# A nanobody against a Paenibacillaceae ferredoxin

The starting design was a 118-residue nanobody that sat against a ferredoxin from Paenibacillaceae, mainly through its CDR2 and CDR3 loops. Structures and effects on binding here are a prediction model's plausible estimates, and none was measured.

Target sequence: MHNGNRTEWFWKTIQRANSDREKLKDVLWNFELDELISFQEEFVDFSIELQDQPYTDYMEESEDGIEDIANWVVSKGKAFYDEILRNPQSLPRSVNLLSHEILYGVADEVCFEKYRKSTEVY

Starting nanobody: QVQLQESGGGLVQAGGSLRLSCAASGSISSFSILGWYRQAPGKEREFVAAIAGRKITFYADSVKGRFTISRDNAKNTVYLQMNSLKPEDTAVYYCAVSESGDFDFDYWGQGTQVTVSS

Predicted structure:
């Protein structure tokens, strides 16, 4: 699923955002359309890995809540993502108060503002 | 074939709130974009808000912070919560669907009138 060069690039991009949607928007503003799509593809791919067992066993949320938690974990960066893979019991039960740190969808916001398109990856 | 029916429009005083609903008949895929447009008399139809997937949202600058779009996939329904309404928000509001997942909308509702009095 993940290409090593794309994966490294993806996590470096996440790191530059420091869990801040506006910082990510600034970083992504210089991306071409194909790079925005690739970024969103990597984001969704990493998030989907957490939206299944055993990780969902530690989440007591609706389908939407599960997605929010997964997206939040990706948004926190590679080190935290890898920690969750090793220790899923560390997953929060909810991220409602942390929703502002969720970086999911920022690529589509940039894509809309620059190109009047979506990434078509959700 | 998707048919769209808006509801929830009406007359409201400035500063008030309304919630618009748009019920869709037929299947709407997870790749579809659902949106709201509005048209005031003598003006062109303009974009208001859209939602892609479950939570990717887009807003016109004029409504950011005041309007919230959401979606209930089980009911094939999209909602537009409109708060802090202004007379400038007066328009016919149209629901729209793009099945291709871009901003070229394929299906349109008949519209619901929203009137904001000062």
């Amino acid at each position: 699923m993940h290409n090593g060069n794309r994966t490294e690039w993806f996590w470096k991009t996440i790191q530059r955002a420091n869990s801040d949607r506006e910082k990510l928007k600034d970083v992504l503003w210089n991306f071409e359309l194909d790079e925005l799509i690739s970024f969103q593809e990597e984001f969704v791919d990493f998030s989907i890995e957490l939206q299944d067992q055993p990780y969902t066993d530690y989440m007591e949320e609706s389908e939407d809540g599960i997605e929010d938690i997964a997206n939040w974990v990706v948004s926190k960066g590679k080190a935290f993502y890898d920690e969750i893979l090793r220790n899923p019991q560390s997953l929060p039960r909810s991220v409602n108060l942390l929703s502002h740190e969720i970086l999911y969808g920022v690529a589509d916001e940039v894509c809309f503002e620059k190109y009047r398109k979506s990434t078509e990856v959700y | 074939q998707v048919q769209l029916q808006e509801s929830g429009g009406g007359l409201v005083q400035a500063g008030g709130s309304l919630r618009l609903s748009c019920a869709a008949s037929g299947s709407i895929s997870s790749f579809s974009i659902l949106g709201w447009y509005r048209q005031a008399p003598g003006k062109e139809r303009e974009f208001v808000a859209a939602i892609a997937g479950r939570k990717i949202t887009f807003y016109a600058d004029s409504v950011k912070g005041r309007f919230t779009i959401s979606r209930d996939n089980a009911k094939n329904t999209v909602y537009l919560q409109m708060n802090s309404l202004k007379p400038e928000d007066t328009a016919v509001y149209y629901c729209a669907v793009s099945e291709s997942g871009d901003f070229d909308f394929d299906y349109w509702g008949q519209g619901t009138q929203v009137t904001v009095s000062s």

Numbering runs sequentially along each chain. In CDR2, Arg54 formed salt bridges with target Glu63 and Asp64, and Lys55 with target Asp68. Ala52 rested on target Tyr122, while Ile56 lay against target Tyr104, Gly105, Asp108 and Tyr122. Framework Phe47, CDR2 Phe58 and CDR3 Phe103 gathered around target Phe112. Also in CDR3, the Gly101 backbone hydrogen-bonded to target Ser118, and Asp102 lay near target Glu120.

Each candidate was made from, and compared with, the template, meaning the best design up to that point.

## Ala52Ser and Phe103Lys

Predicted binding was much weaker with Ala52Ser and Phe103Lys, and the model could not place the candidate reliably. Both mutations made nonpolar contacts polar: position 52 had touched target Tyr122, and position 103 target Phe112 and Lys117. The new lysine might also have repelled target Lys117, but the two effects could not be separated.

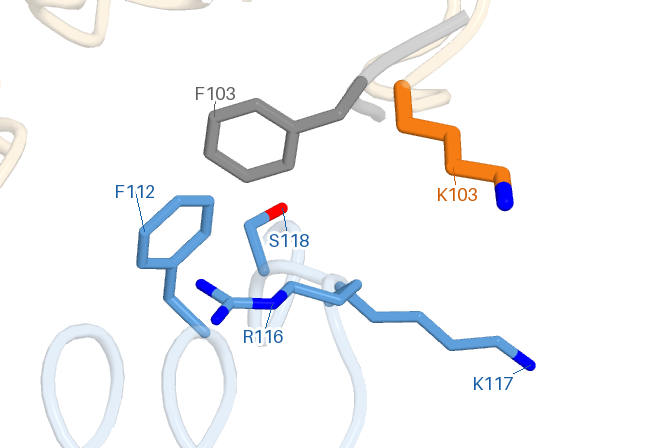
Phe103Lys, overlaid on the template's pose near target Phe112 and Lys117, with the old side chain gray, the new one orange and target residues blue. Here and below, any dashes link polar atoms that lie close in one sampled model; only those that persist from model to model count as bonds in the text.

## Arg54Leu, Ile56Trp and Ser100Leu

Combining Arg54Leu, Ile56Trp and Ser100Leu made predicted binding far weaker and left the pose uncertain. Leucine could not replace the salt bridges of Arg54, and tryptophan may have been too bulky for the space between target Tyr104 and Tyr122. Binder Ser100 had made no lasting contact.

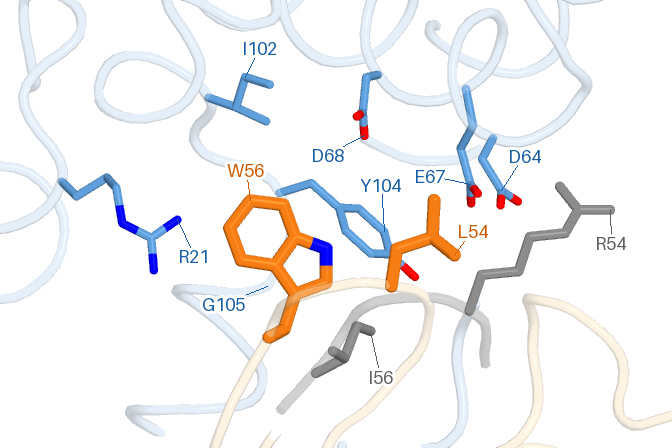
Ile56Trp and Arg54Leu with target Asp64, Glu67, Asp68 and Tyr104.

## Phe103Gly

Phe103Gly alone gave much weaker predicted binding, with no dependable pose. Glycine removed the side chain that had covered target Phe112 and Lys117 and probably loosened CDR3, suggesting that this position needed some bulk.

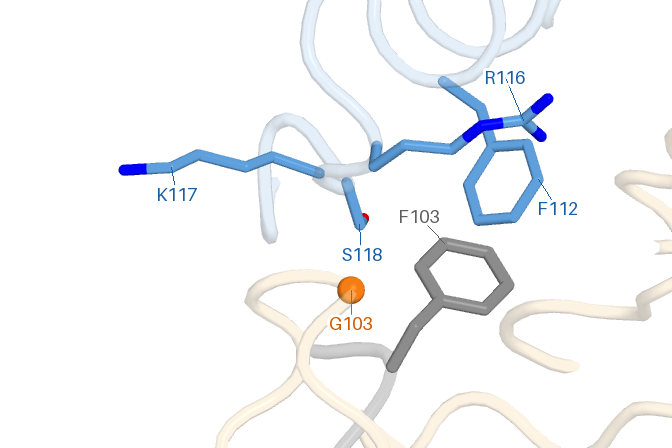
Phe103Gly beside target Phe112 and Lys117.

## Ala52Ser

By itself, Ala52Ser left predicted binding far weaker and the placement unresolved. The alanine methyl had lain against target Tyr122, where an added hydroxyl may have lost its water without finding a partner. This mutation could therefore have explained the first candidate's result without any effect from Phe103Lys.

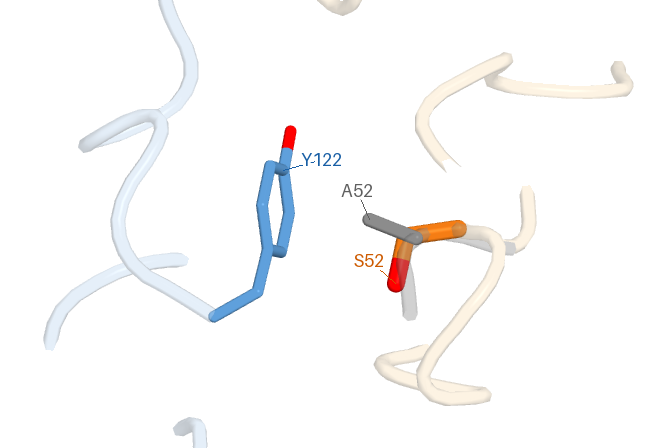
Ala52Ser beside target Tyr122.

## Arg54Tyr and Ile56Pro

With Arg54Tyr and Ile56Pro, predicted binding became much weaker, and no convincing complex emerged. Tyrosine offered no charge to target Glu63 and Asp64. Proline shortened the reach toward target Tyr104 and Tyr122 and may have distorted CDR2.

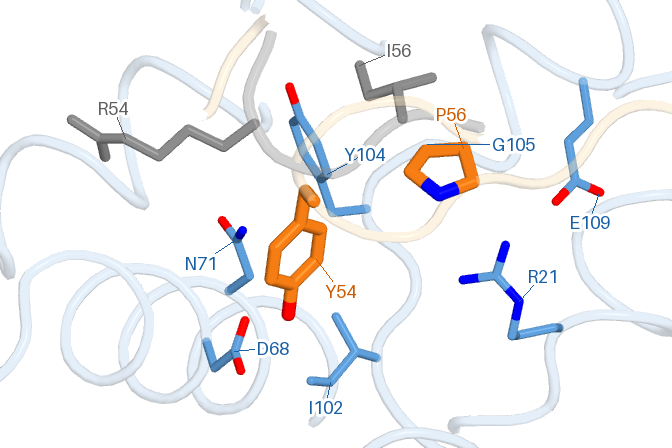
Ile56Pro and Arg54Tyr with target Asp68, Tyr104 and Gly105.

## Ser100Asp

Ser100Asp left predicted binding essentially unchanged. Neither serine nor aspartate kept a contact with the target at this CDR3 position, which probably explained why the charge was tolerated. The mutation was not carried forward.

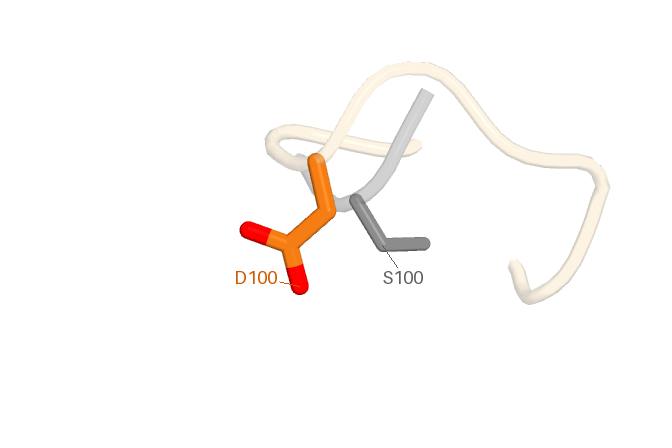
Ser100Asp, with no target residue near enough to draw.

## Ile33Thr and Asp102Leu

The pair Ile33Thr and Asp102Leu produced far weaker predicted binding and no trustworthy pose. Ile33, in CDR1, had only grazed target Ser118 and Tyr122, and leucine removed a negative charge near target Glu120, so the contacts hardly explained the loss. Ile33 may have supported the neighboring loops, or leucine may have suited its polar surroundings poorly.

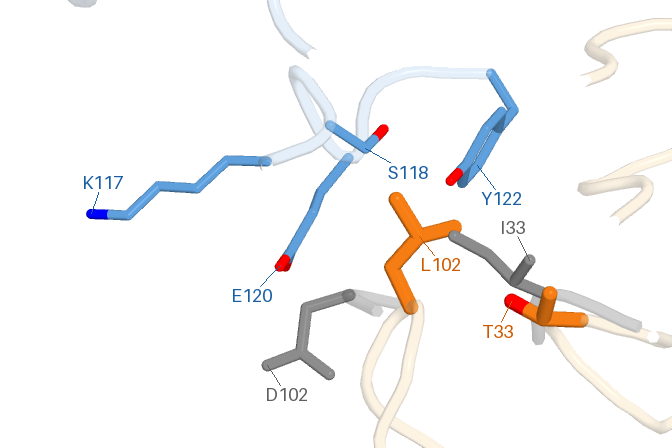
Asp102Leu and Ile33Thr with target Ser118, Glu120 and Tyr122.

## Ile56Asn

Predicted binding was much weaker after Ile56Asn, and the model settled on no clear placement. Asparagine is close to isoleucine in size but polar, so the site between target Tyr104 and Tyr122 appeared to need a hydrophobic side chain.

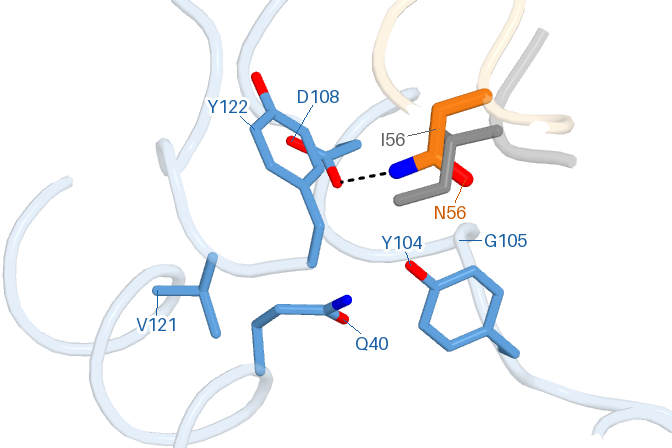
Ile56Asn among target Tyr104, Gly105, Asp108 and Tyr122.

## Gly53Pro and Phe103Leu

Together, Gly53Pro and Phe103Leu made predicted binding stronger, and this candidate became the template. Proline pressed against target Tyr122, which glycine had only brushed, and may have stiffened CDR2. Leucine kept the contacts with target Phe112 and Lys117, so an aromatic ring was not required. Neither mutation could be credited alone.

The interface also shifted. Binder Arg54 lost its salt bridge to target Asp64 and now lay against target Tyr104 and Glu67, while binder Ile56 left target Gly105. Binder Phe58 reached target Ser118, and framework Lys64 approached the similarly charged target Lys25.

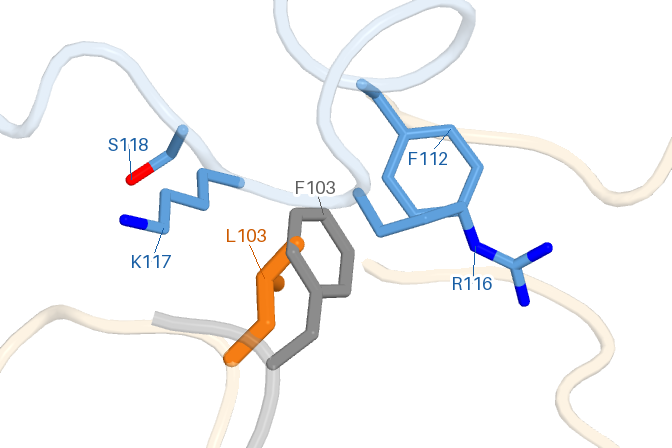
Phe103Leu beside target Phe112 and Lys117.

## Arg54Glu and Tyr59Phe

Arg54Glu with Tyr59Phe resulted in much weaker predicted binding and an uncertain pose. The template's Arg54 formed a salt bridge with target Glu67, so reversing its charge probably introduced repulsion. Binder Tyr59 had only skimmed target Phe112, making its lost hydroxyl the less likely cause.

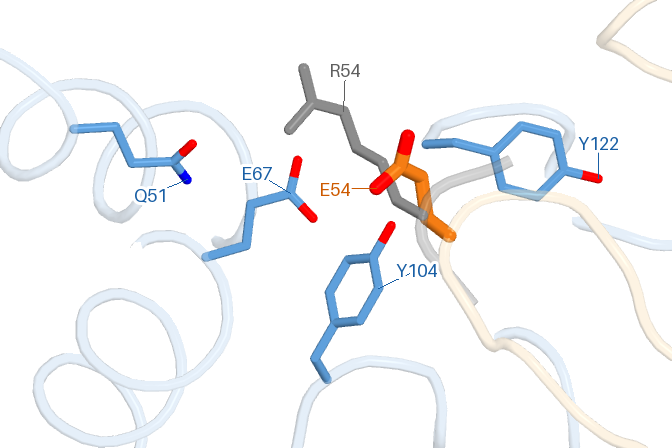
Arg54Glu near target Glu67, Tyr104 and Tyr122.

## Arg54Trp, Lys55Glu and Phe58Asp

Far weaker predicted binding followed Arg54Trp, Lys55Glu and Phe58Asp, with no credible placement. The candidate gave up the salt bridges to target Glu67 and Asp68 and the ring against target Phe112. Its new carboxylates would probably have faced target Asp68 and Asp108, so any of the mutations could have contributed.

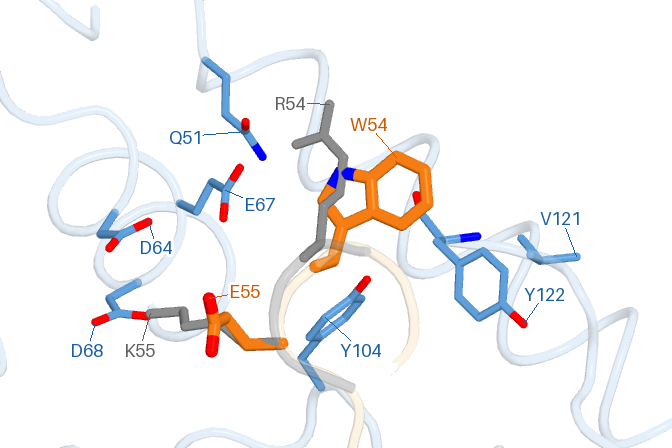
Arg54Trp and Lys55Glu, overlaid on the template's pose near target Asp64, Glu67 and Asp68.

## Ile33Leu and Phe58Asn

Ile33Leu and Phe58Asn made predicted binding much weaker, and the complex was poorly defined. Binder Phe58 had spanned target Asp108, Phe112 and Ser118, a surface that a small amide was unlikely to cover. Position 33 had scarcely met target Tyr122, although its altered branching could also have mattered.

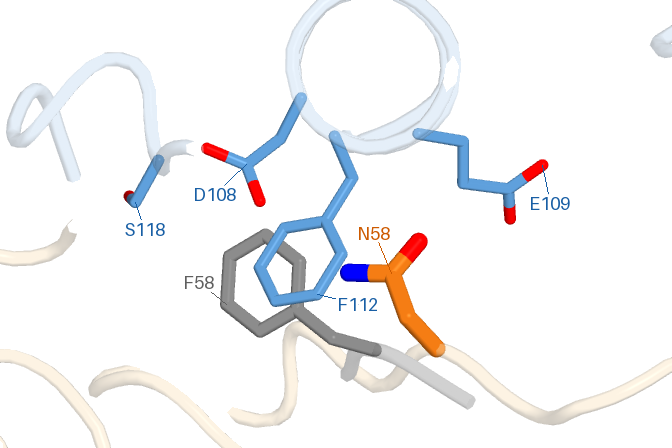
Phe58Asn beside target Asp108, Phe112 and Ser118.

## Pro53Arg, Tyr59Thr and Leu103Gln

For Pro53Arg, Tyr59Thr and Leu103Gln, predicted binding was weaker, despite new polar contacts. Arg53 stayed on target Tyr122, adding a salt bridge to target Glu67 and a hydrogen bond to target Tyr104. Gln103 hydrogen-bonded to target Arg116 and the backbone of target Phe112, but left target Lys117. Thr59 had no lasting contact.

Elsewhere, binder Arg54 came off target Tyr104, binder Phe58 traded target Ser118 for Glu109, and framework Lys64 lost a salt bridge to target Glu113. The new bonds apparently did not repay these losses and the cost of stripping water from polar groups.

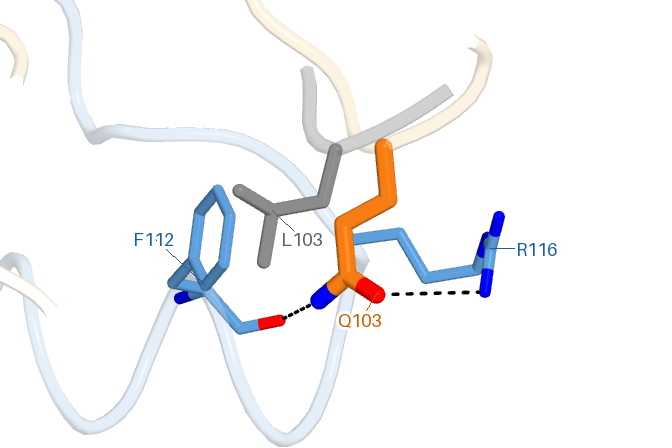
Leu103Gln with target Phe112 and Arg116, the template overlaid on the candidate's pose.

## Arg54Gln and Ile56Trp

Arg54Gln plus Ile56Trp gave far weaker predicted binding, without a reliable pose. Glutamine could hydrogen-bond but had no charge to pair with target Glu67. Tryptophan again may have crowded target Tyr104 and Tyr122, though it was never tried alone.

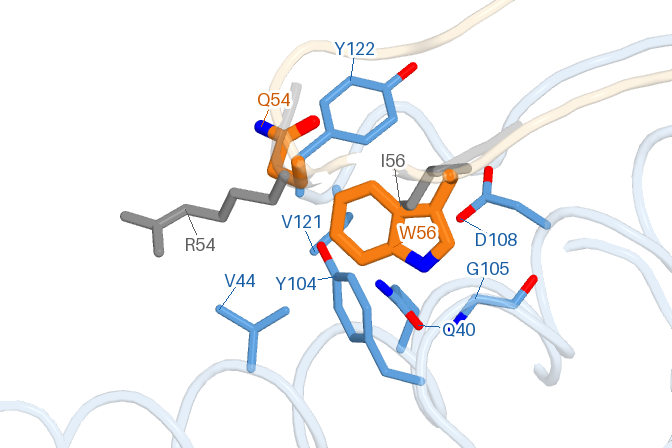
Ile56Trp and Arg54Gln, overlaid on the template's pose near target Tyr104, Asp108 and Tyr122.

## Arg54Ser, Phe58Gly and Tyr59Phe

Predicted binding was far weaker with Arg54Ser, Phe58Gly and Tyr59Phe, and the nanobody's position was unresolved. Serine lacked the length and charge to engage target Glu67, and glycine removed a ring from target Phe112. Either loss seemed more consequential than the small change at binder position 59.

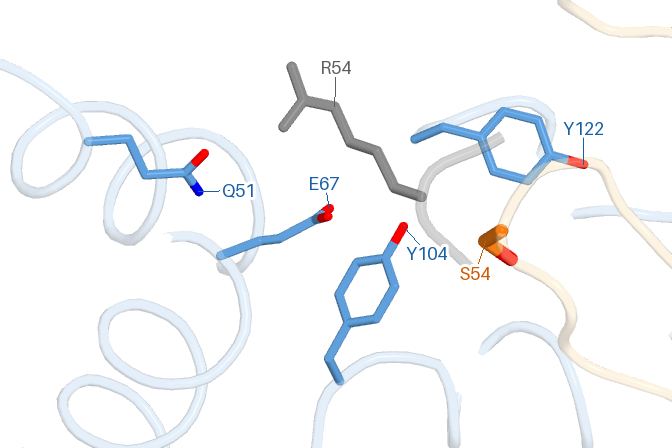
Arg54Ser near target Glu67, Tyr104 and Tyr122.

## Asp102Ser

Asp102Ser brought stronger predicted binding and was carried into the template. The aspartate had sat close to another negative charge, target Glu120, whereas serine settled against that residue, and binder Leu103 gained contact with target Ser118. Relief of repulsion was the likely reason. Leucine had also removed this charge, but it was larger, nonpolar and accompanied by Ile33Thr.

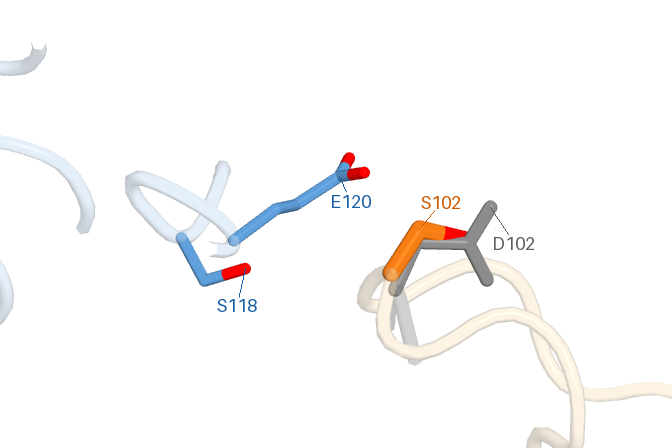
Asp102Ser beside target Ser118 and Glu120.

## Arg54Lys, Lys55Arg and Glu99Arg

With Arg54Lys, Lys55Arg and Glu99Arg, predicted binding was stronger, and all three entered the template. Lys54 stayed against target Glu67 and Tyr104, and exchanged a hydrogen bond to the backbone of target Tyr122 for packing on that residue. Lys55 had paired only with target Asp68, but Arg55 bridged target Asp64, Glu67 and Asp68 and hydrogen-bonded to the Asp64 backbone.

Arginine's broad guanidinium group plausibly suited this acidic cluster, though its contribution was not isolated. Binder position 99 held no steady contact before or after, but its charge reversal might have helped at a distance.

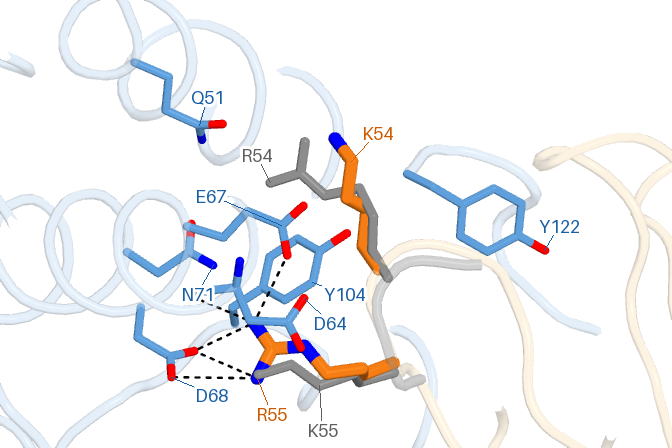
Arg54Lys and Lys55Arg with target Asp64, Glu67, Asp68, Tyr104 and Tyr122.

## Ile33Gly and Gly101Ser

Ile33Gly and Gly101Ser made predicted binding much weaker, so the template stood. Ser101 kept the backbone hydrogen bond that Gly101 by then made to target Tyr122, packed against that residue and added a bond to target Ser118. Binder Lys54 also gained a salt bridge to target Glu67.

However, Gly33 lost a light touch on target Tyr122, binder Phe58 left target Ser118, and binder Leu103 left target Lys117. These changes did not readily explain so large a drop; removing Ile33 may have left the loops unsupported.

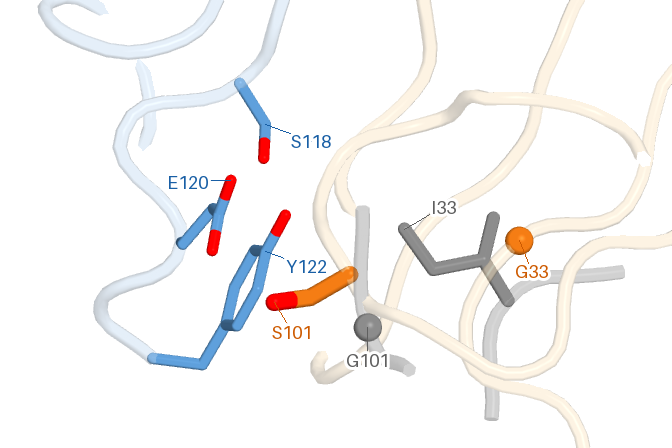
Gly101Ser and Ile33Gly with target Ser118, Glu120 and Tyr122.

## What the predictions favor

The best design carried Gly53Pro, Arg54Lys, Lys55Arg, Glu99Arg, Asp102Ser and Phe103Leu. Its interface was confidently modelled, and its predicted binding was far stronger than the starting design's.

Final nanobody: QVQLQESGGGLVQAGGSLRLSCAASGSISSFSILGWYRQAPGKEREFVAAIAPKRITFYADSVKGRFTISRDNAKNTVYLQMNSLKPEDTAVYYCAVSRSGSLDFDYWGQGTQVTVSS

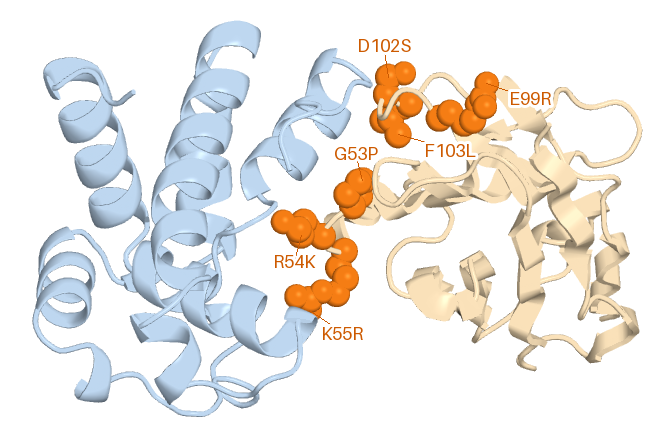
The final complex, with the target pale blue, the binder pale orange and side chains differing from the start as orange spheres.

The predictions favored positive charge at binder positions 54 and 55, facing target Asp64, Glu67 and Asp68. Around target Tyr104 and Tyr122, they favored compact nonpolar side chains: Ala52, Pro53 and Ile56. Target Phe112 was best served by hydrophobic cover from binder Phe47, Phe58 and Leu103, and target Glu120 by a small, neutral serine at binder position 102.

The clearest things to avoid, each isolated by a single mutation, were polarity at binder positions 52 and 56, glycine at 103 and negative charge at 102. Every candidate that removed the positive charge at 54, or replaced Phe58 or Ile33, also had much weaker predicted binding, but always alongside other mutations, so keeping these was a less certain preference.